Designing a minibinder against Bemisia tabaci THEP1

The starting design is a 63-residue minibinder that lays its strands and loops against helices of the nucleoside-triphosphatase THEP1 from Bemisia tabaci. All structures and outcomes here are computed rather than measured, and real binding may differ.

Target sequence: MPVSSIISFFLFCLGVGKTTLTKKICERLRTNRIKIQGFYTEEKREHGSRIGFDVVSLDGKRGPLARITSQQCGNFPKVGKYAVDIQAFESIALPILNNLQGSPVLILDEIGKMELYSNKFKQKVSEIFRNSETVILATIPSRPMPVVDSLRKLPSAKIFTLSVQNRDDLEDEVMTHLMAPLATT

Starting design: MVIDLGDYRVIITENKARENGRDVTVYAIFIRPKGSDLYNPLAKIVFDADGRFLRAERLKAFQ

Modelled complex:
Amino acid sequence: MPVSSIISFFLFCLGVGKTTLTKKICERLRTNRIKIQGFYTEEKREHGSRIGFDVVSLDGKRGPLARITSQQCGNFPKVGKYAVDIQAFESIALPILNNLQGSPVLILDEIGKMELYSNKFKQKVSEIFRNSETVILATIPSRPMPVVDSLRKLPSAKIFTLSVQNRDDLEDEVMTHLMAPLATT
Amino acid sequence: MVIDLGDYRVIITENKARENGRDVTVYAIFIRPKGSDLYNPLAKIVFDADGRFLRAERLKAFQ
């Protein structure tokens, strides 16, 4: 029986509620017994106030992505009031990207400003998006960013822009778009 | 494409792929009962680049 290769398939989500949609899609992929790898980001709060963001792998490992700037953060790059902990982010993200265990879907929430301070992550993302064997669901910033803009212009890219009006309807649409390449093999 | 039959939805996906070095179009057919998150696989239908039928087969369950 001939072995089919899919033409690369990259789904990008941006706009209001992209992380929530991503988590719902992950739940539905698992319900459909589709193996997934990747990570998502979450706000970190203490005493009701947002103190930063965590990166959370789909297998449950958690680490800081960014925290409110302090003297302890020294030379950490900054995004607004947050210092980005590049090494902590890399300790969660890079093992996933360096060891894709044949999972058909890779989840990247987010390919964004904080994450792209990691040159290792940037290089690895570039390598992965050149590989036609992986279906990717990623979130990206709404604002222009050169690296992200080049990814969204790839021929295999499909863009979903979330709004308050459409986000409930887009969940089924994103799932159906993911099922297309997954059913090809 | 979604065909709403009331108690069920028929979901038909379209994807471009390559087989043995040539372009094909793959249609996959799923059935979703009303209120269900499951994409129950039914069939896969493959056409060549000229739109000629190549084969139809049962679509395998994932994993």

At the centre, binder Phe30 and Tyr39 rest on the target's C-terminal helix around Met179, while binder Phe62 covers target Ile34, Met179 and Leu182. On one flank, binder Arg9 and Arg32 pair with target Asp172, and binder Asp37 with target Arg28. On the other, binder Asn15 sits against target Ala180 and Pro181. Each candidate is compared with the best design so far, called the reference.

1. D37Y gives a predicted interface worse than that of the reference, here the starting design. In this binder loop, tyrosine still leans on target Arg28 and keeps the backbone hydrogen bond to Asn32, but it cannot form the aspartate's salt bridge. The lost charge pairing probably explains the decline, and Asp37 stays.

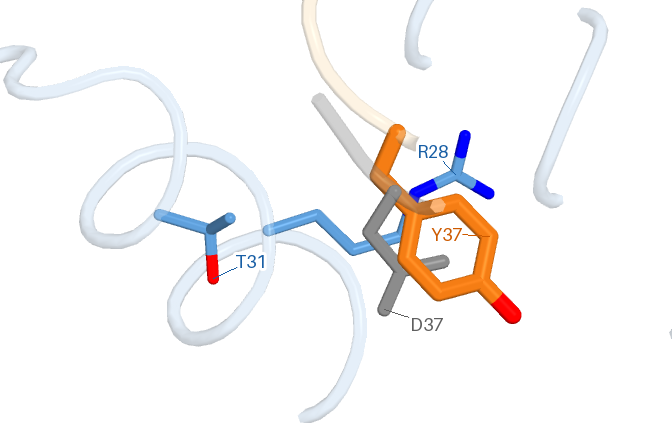
D37Y, with the old side chain in gray, the new one in orange, and target Arg28 and Thr31 in blue. Here and below, any dashes link polar atoms that lie close in one sampled model; the description keeps to bonds found in a majority of the models.

2. With I11V and F62D in place, the binder is predicted to fall far short of the reference, and it cannot be placed reliably on the target. Binder Ile11, on strand 2, only grazes target Thr176, whereas Phe62 reaches from a loop onto a hydrophobic patch. A carboxylate would suit that patch poorly, although the two substitutions are not tested separately. Neither is kept.

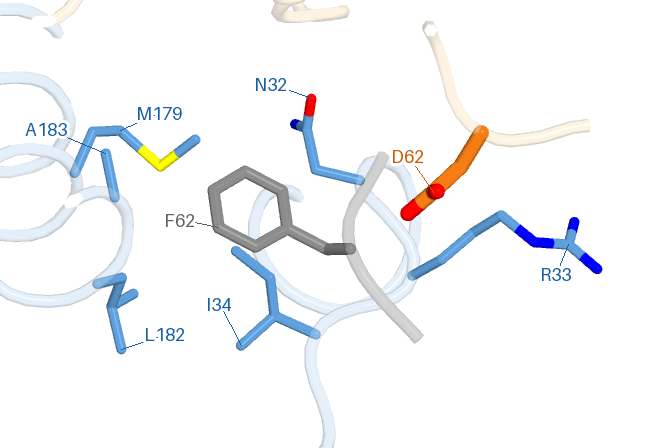
F62D laid onto the earlier design's pose, near target Ile34, Met179 and Leu182.

3. The binder with N15Y is expected to bind far more avidly than the reference. This strand 2 position gives up a hydrogen bond to target Thr184, keeps its packing on Ala180 and Pro181, and now reaches Ile7. The ring plausibly helps by spanning nonpolar surfaces from both ends of the target chain. Elsewhere, binder Ile11 and Thr13 settle against target Thr176, and binder Arg9 loses its salt bridge. This candidate becomes the reference.

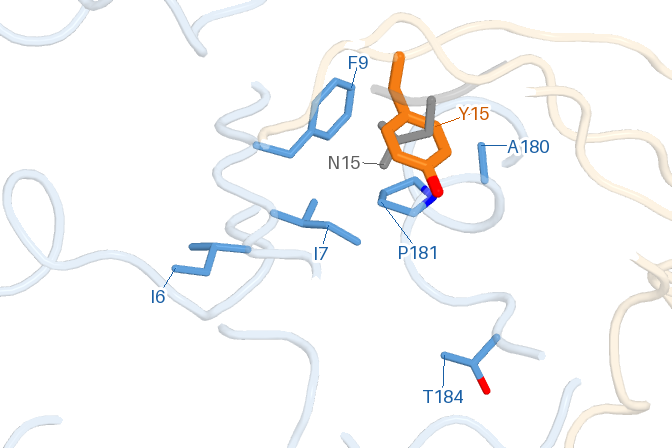
N15Y among target Ile7, Phe9, Ala180, Pro181 and Thr184.

4. What R9K and K16R together do to predicted binding is reduce it sharply, leaving no dependable pose. In the reference, neither of these strand 2 residues holds a lasting contact with the target, and both substitutions preserve positive charge. The contacts therefore do not explain the loss or show which change is responsible. The reference stands.

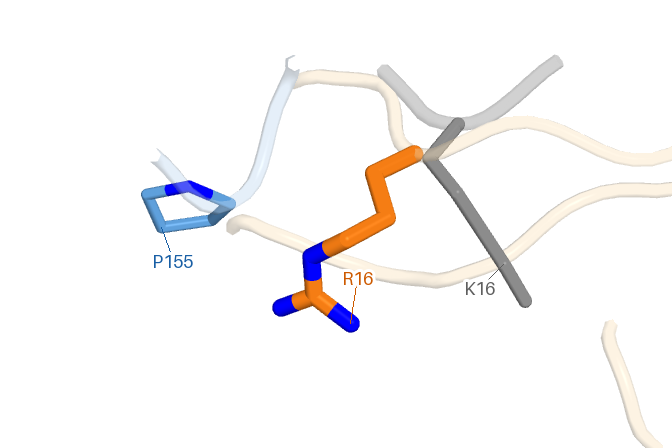
K16R laid onto the earlier design's pose, with target Pro155.

5. Modelled binding after K60R is about the same. Like lysine, arginine in this binder loop makes a main-chain hydrogen bond with target Thr184 and lies against Thr185. It adds hydrogen bonds to both, but these may be worth little at the end of the target chain, where water can compete for them. The reference is unchanged.

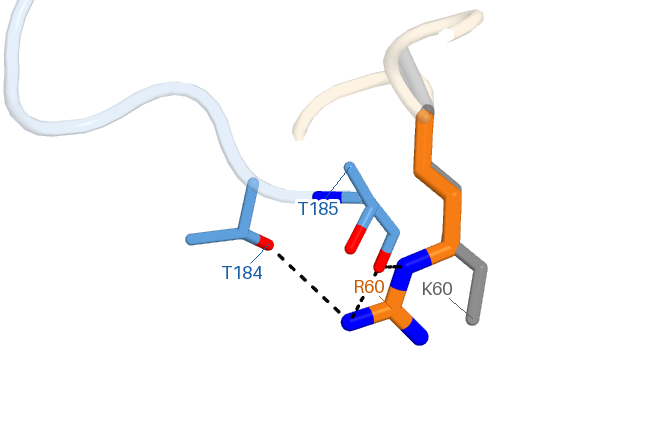
K60R beside target Thr184 and Thr185.

6. The binder with F30H and Y39F is a much weaker predicted hit than the reference. On binder strand 3, Phe30 covers target Met179, Ala180 and Ala183, while the more polar histidine meets Thr176 instead. In the following loop, removing the Tyr39 hydroxyl removes a hydrogen bond to target Thr176, and contact with Met175 also disappears. The binder shifts on the target. Either substitution could disturb this central packing, and both are dropped.

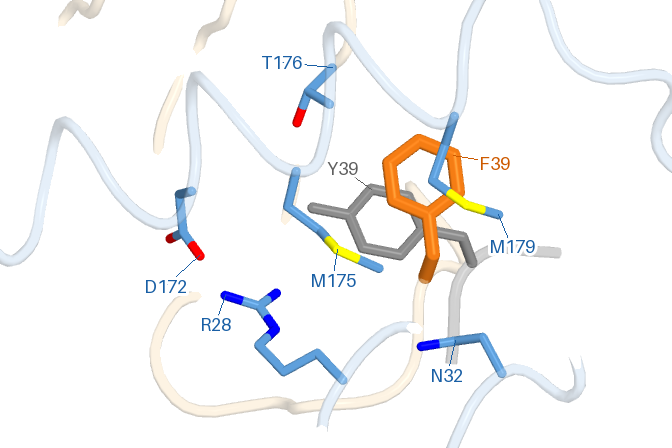
Y39F with target Asn32, Met175, Thr176 and Met179.

7. For Y15V, the computed interface is worse than that of the reference. Valine still touches target Ala180 and Pro181 but no longer reaches Ile7, and binder Lys60 lets go of the target's tail. Being hydrophobic is apparently not enough here, since the side chain also seems to need reach. Tyr15 stays.

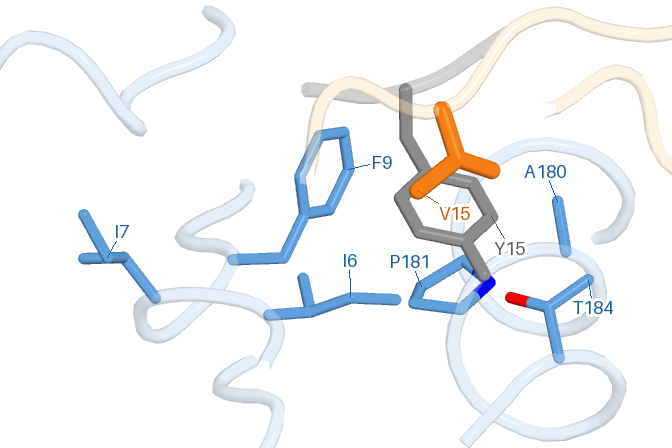
Y15V near target Ile7, Phe9, Ala180 and Pro181.

8. With Y15R in place, the binder is predicted to underperform the reference. Arginine is long enough to touch target Ile6 as well as Pro181, but it loses Ile7 and Ala180. Taken with asparagine and valine, this suggests that the nonpolar site prefers a broad aromatic ring to a short or flexible, charged side chain. Tyr15 is retained.

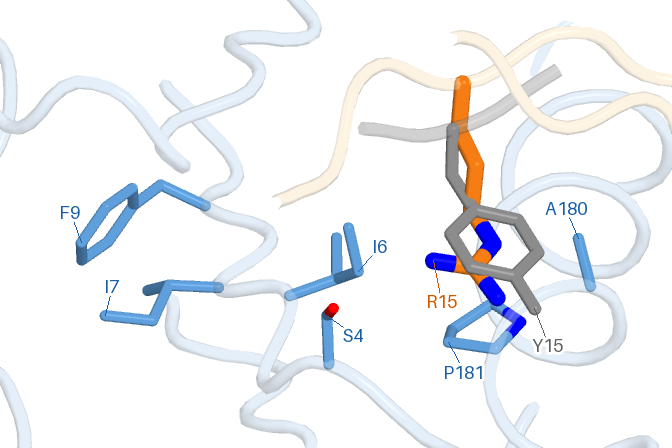
Y15R near target Ile6, Ile7, Ala180 and Pro181.

9. The binder with R9K and K60R is expected to bind more avidly than the reference. Where binder Arg9 has no lasting partner, Lys9 forms salt bridges with target Asp169 and Asp172, and binder Val2 and Ile11 gain packing along the same acidic stretch. Binder Arg60 simply keeps the lysine's contacts with the target's tail. Because K60R alone makes little difference, the gain probably comes from Lys9, whose compact charged tip may fit the two carboxylates better. Both substitutions enter the reference.

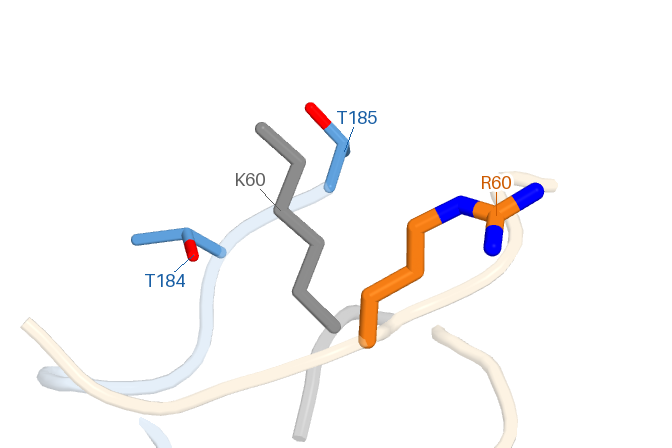
K60R beside target Thr184 and Thr185, with the old binder laid onto the new pose.

10. The effect of K16R on predicted binding is a large reduction. Binder Lys16 only brushes target Phe9, whereas arginine lies against Ile7. The binder moves, its Thr13 losing hold of target Thr176 and its Ile11 slipping from target Asp172 to Glu173. The bulkier guanidinium group may favor a poorer alignment along the helix. This also makes K16R the likely cause of the loss in candidate 4. Lys16 stays.

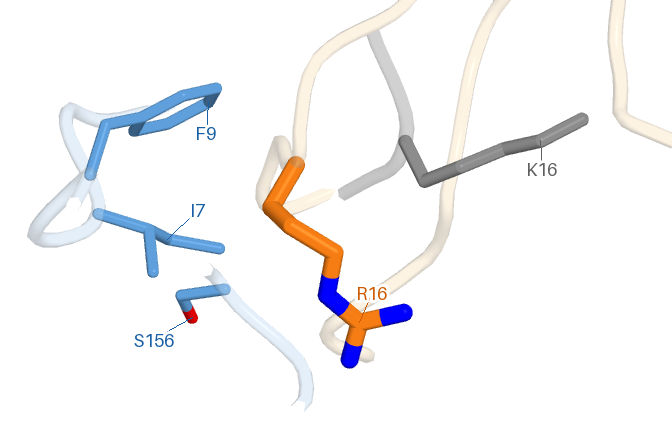
K16R with target Ile7, Phe9 and Ser156.

11. Computed binding after A61P is far weaker. Binder Ala61, in the terminal loop, hydrogen-bonds through its backbone to target Thr184, while proline makes no persistent contact. The pose changes, breaking the salt bridge from binder Lys9 to target Asp169 and the hydrogen bond from binder Thr13 to target Thr176. Proline lacks an amide hydrogen and restricts the backbone, so it may force an unsuitable loop shape. Ala61 is kept.

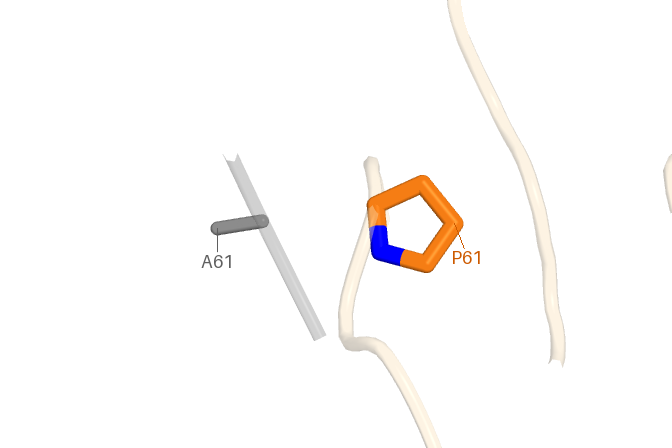
A61P, with the old binder laid onto the new pose.

12. The binder with K44M is predicted to be a hit comparable to the reference. Lys44, on binder strand 4, has no stable target contact in the reference, and methionine only skims target Val3 and Thr185. A few packing contacts elsewhere lapse, including that of binder Tyr15 with target Phe9. The position seems peripheral, and the substitution is not carried forward.

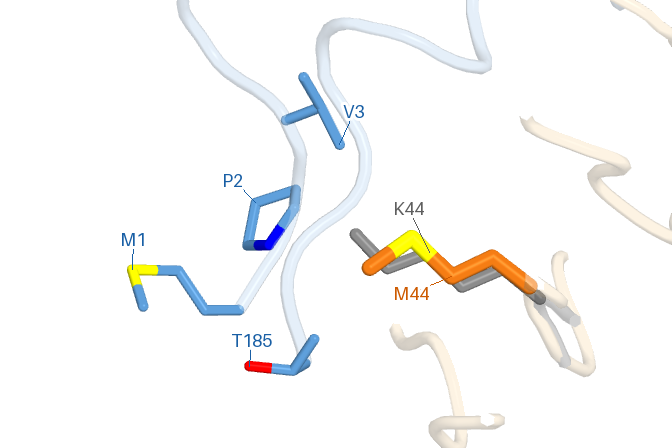
K44M near target Met1, Pro2, Val3 and Thr185.

13. P33R yields a modelled interface better than that of the reference. Neither proline nor arginine at this position on binder strand 3 keeps in contact with the target. Some interactions elsewhere even disappear, including the main-chain hydrogen bond between binder Ala61 and target Thr184, so the contacts do not account for the gain. This candidate becomes the reference.

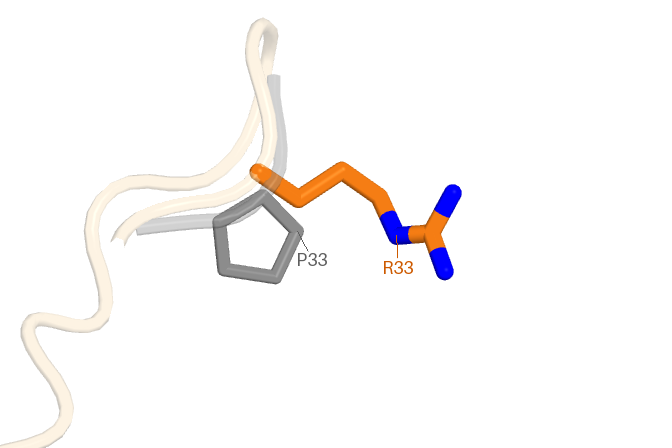
P33R on the binder, with no target residue close enough to be drawn.

14. With K9S in place, the binder is predicted to perform far below the reference, with no reliable placement on the target. Serine is short and neutral, so it cannot reproduce the lysine's salt bridges to target Asp169 and Asp172. Since arginine here supports a pose even without steady bridges, positive charge near this acidic patch may matter in addition to the exact pairing. Lys9 stays.

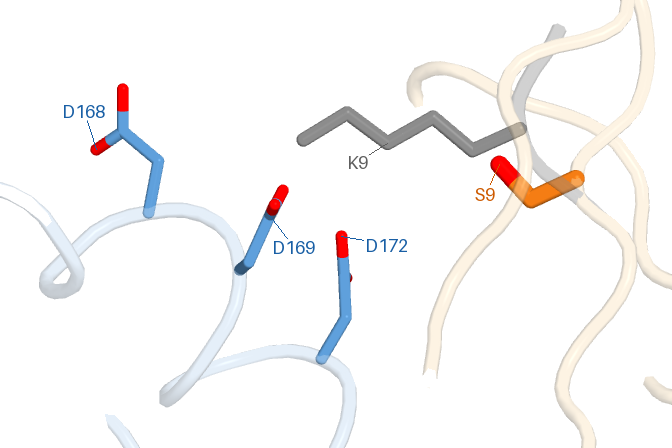
K9S laid onto the earlier design's pose, near target Asp168, Asp169 and Asp172.

15. The binder with R58V is expected to bind about as avidly as the reference. Arg58, on binder strand 5, makes only glancing contact with target Thr184 and Thr185, and valine just grazes Thr185. Neither length nor charge appears to matter much at this edge, and the reference stands.

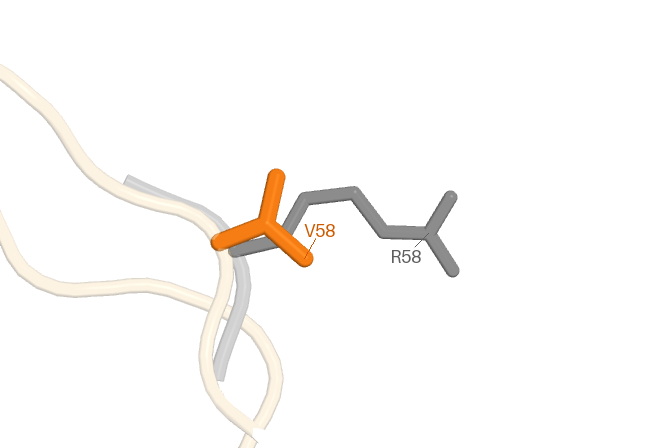
R58V on the binder, with no target residue near enough to be shown.

The best design overall is candidate 13, which carries R9K, N15Y, P33R and K60R. It is predicted to bind far better than the starting design, and its interface is modelled with confidence.

Final design: MVIDLGDYKVIITEYKARENGRDVTVYAIFIRRKGSDLYNPLAKIVFDADGRFLRAERLRAFQ

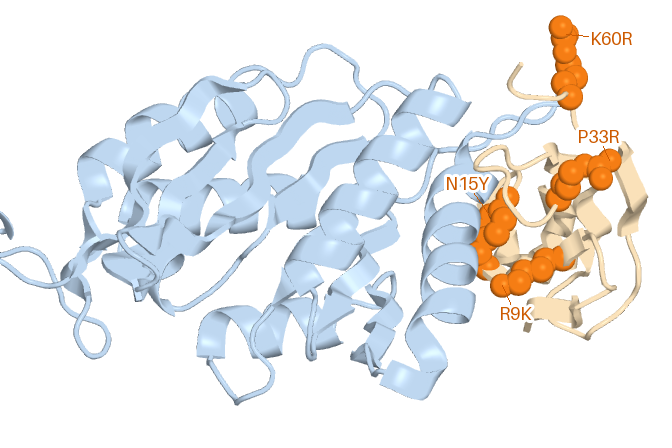
The whole final complex, with the target in pale blue, the binder in pale orange, and side chains that differ from the start as orange spheres.

The predictions favor a binder that covers the target's C-terminal helix with aromatic side chains. The clearest case is binder Tyr15, which in the final design spans target Phe9 and Ala180; asparagine, valine and arginine all do worse there. Binder Phe30, Tyr39 and Phe62 surround target Met179, with Tyr39 also hydrogen-bonding to target Arg28 and Asp172. These rings look worth preserving, although they are tested only in paired substitutions.

Around that core, the predictions favor complementary charges: lysine at binder position 9 for target Asp169 and Asp172, and aspartate at binder position 37 for target Arg28. Arginine is preferred to proline at binder position 33, for reasons the contacts leave open. Binder positions 44, 58 and 60, near the target's tail, tolerate the substitutions tried but gain nothing from them alone. The changes to avoid are those that remove the charge pairs or put polar groups on the hydrophobic core, along with arginine at binder position 16 and proline at 61, each of which displaces the binder in the modelled complex.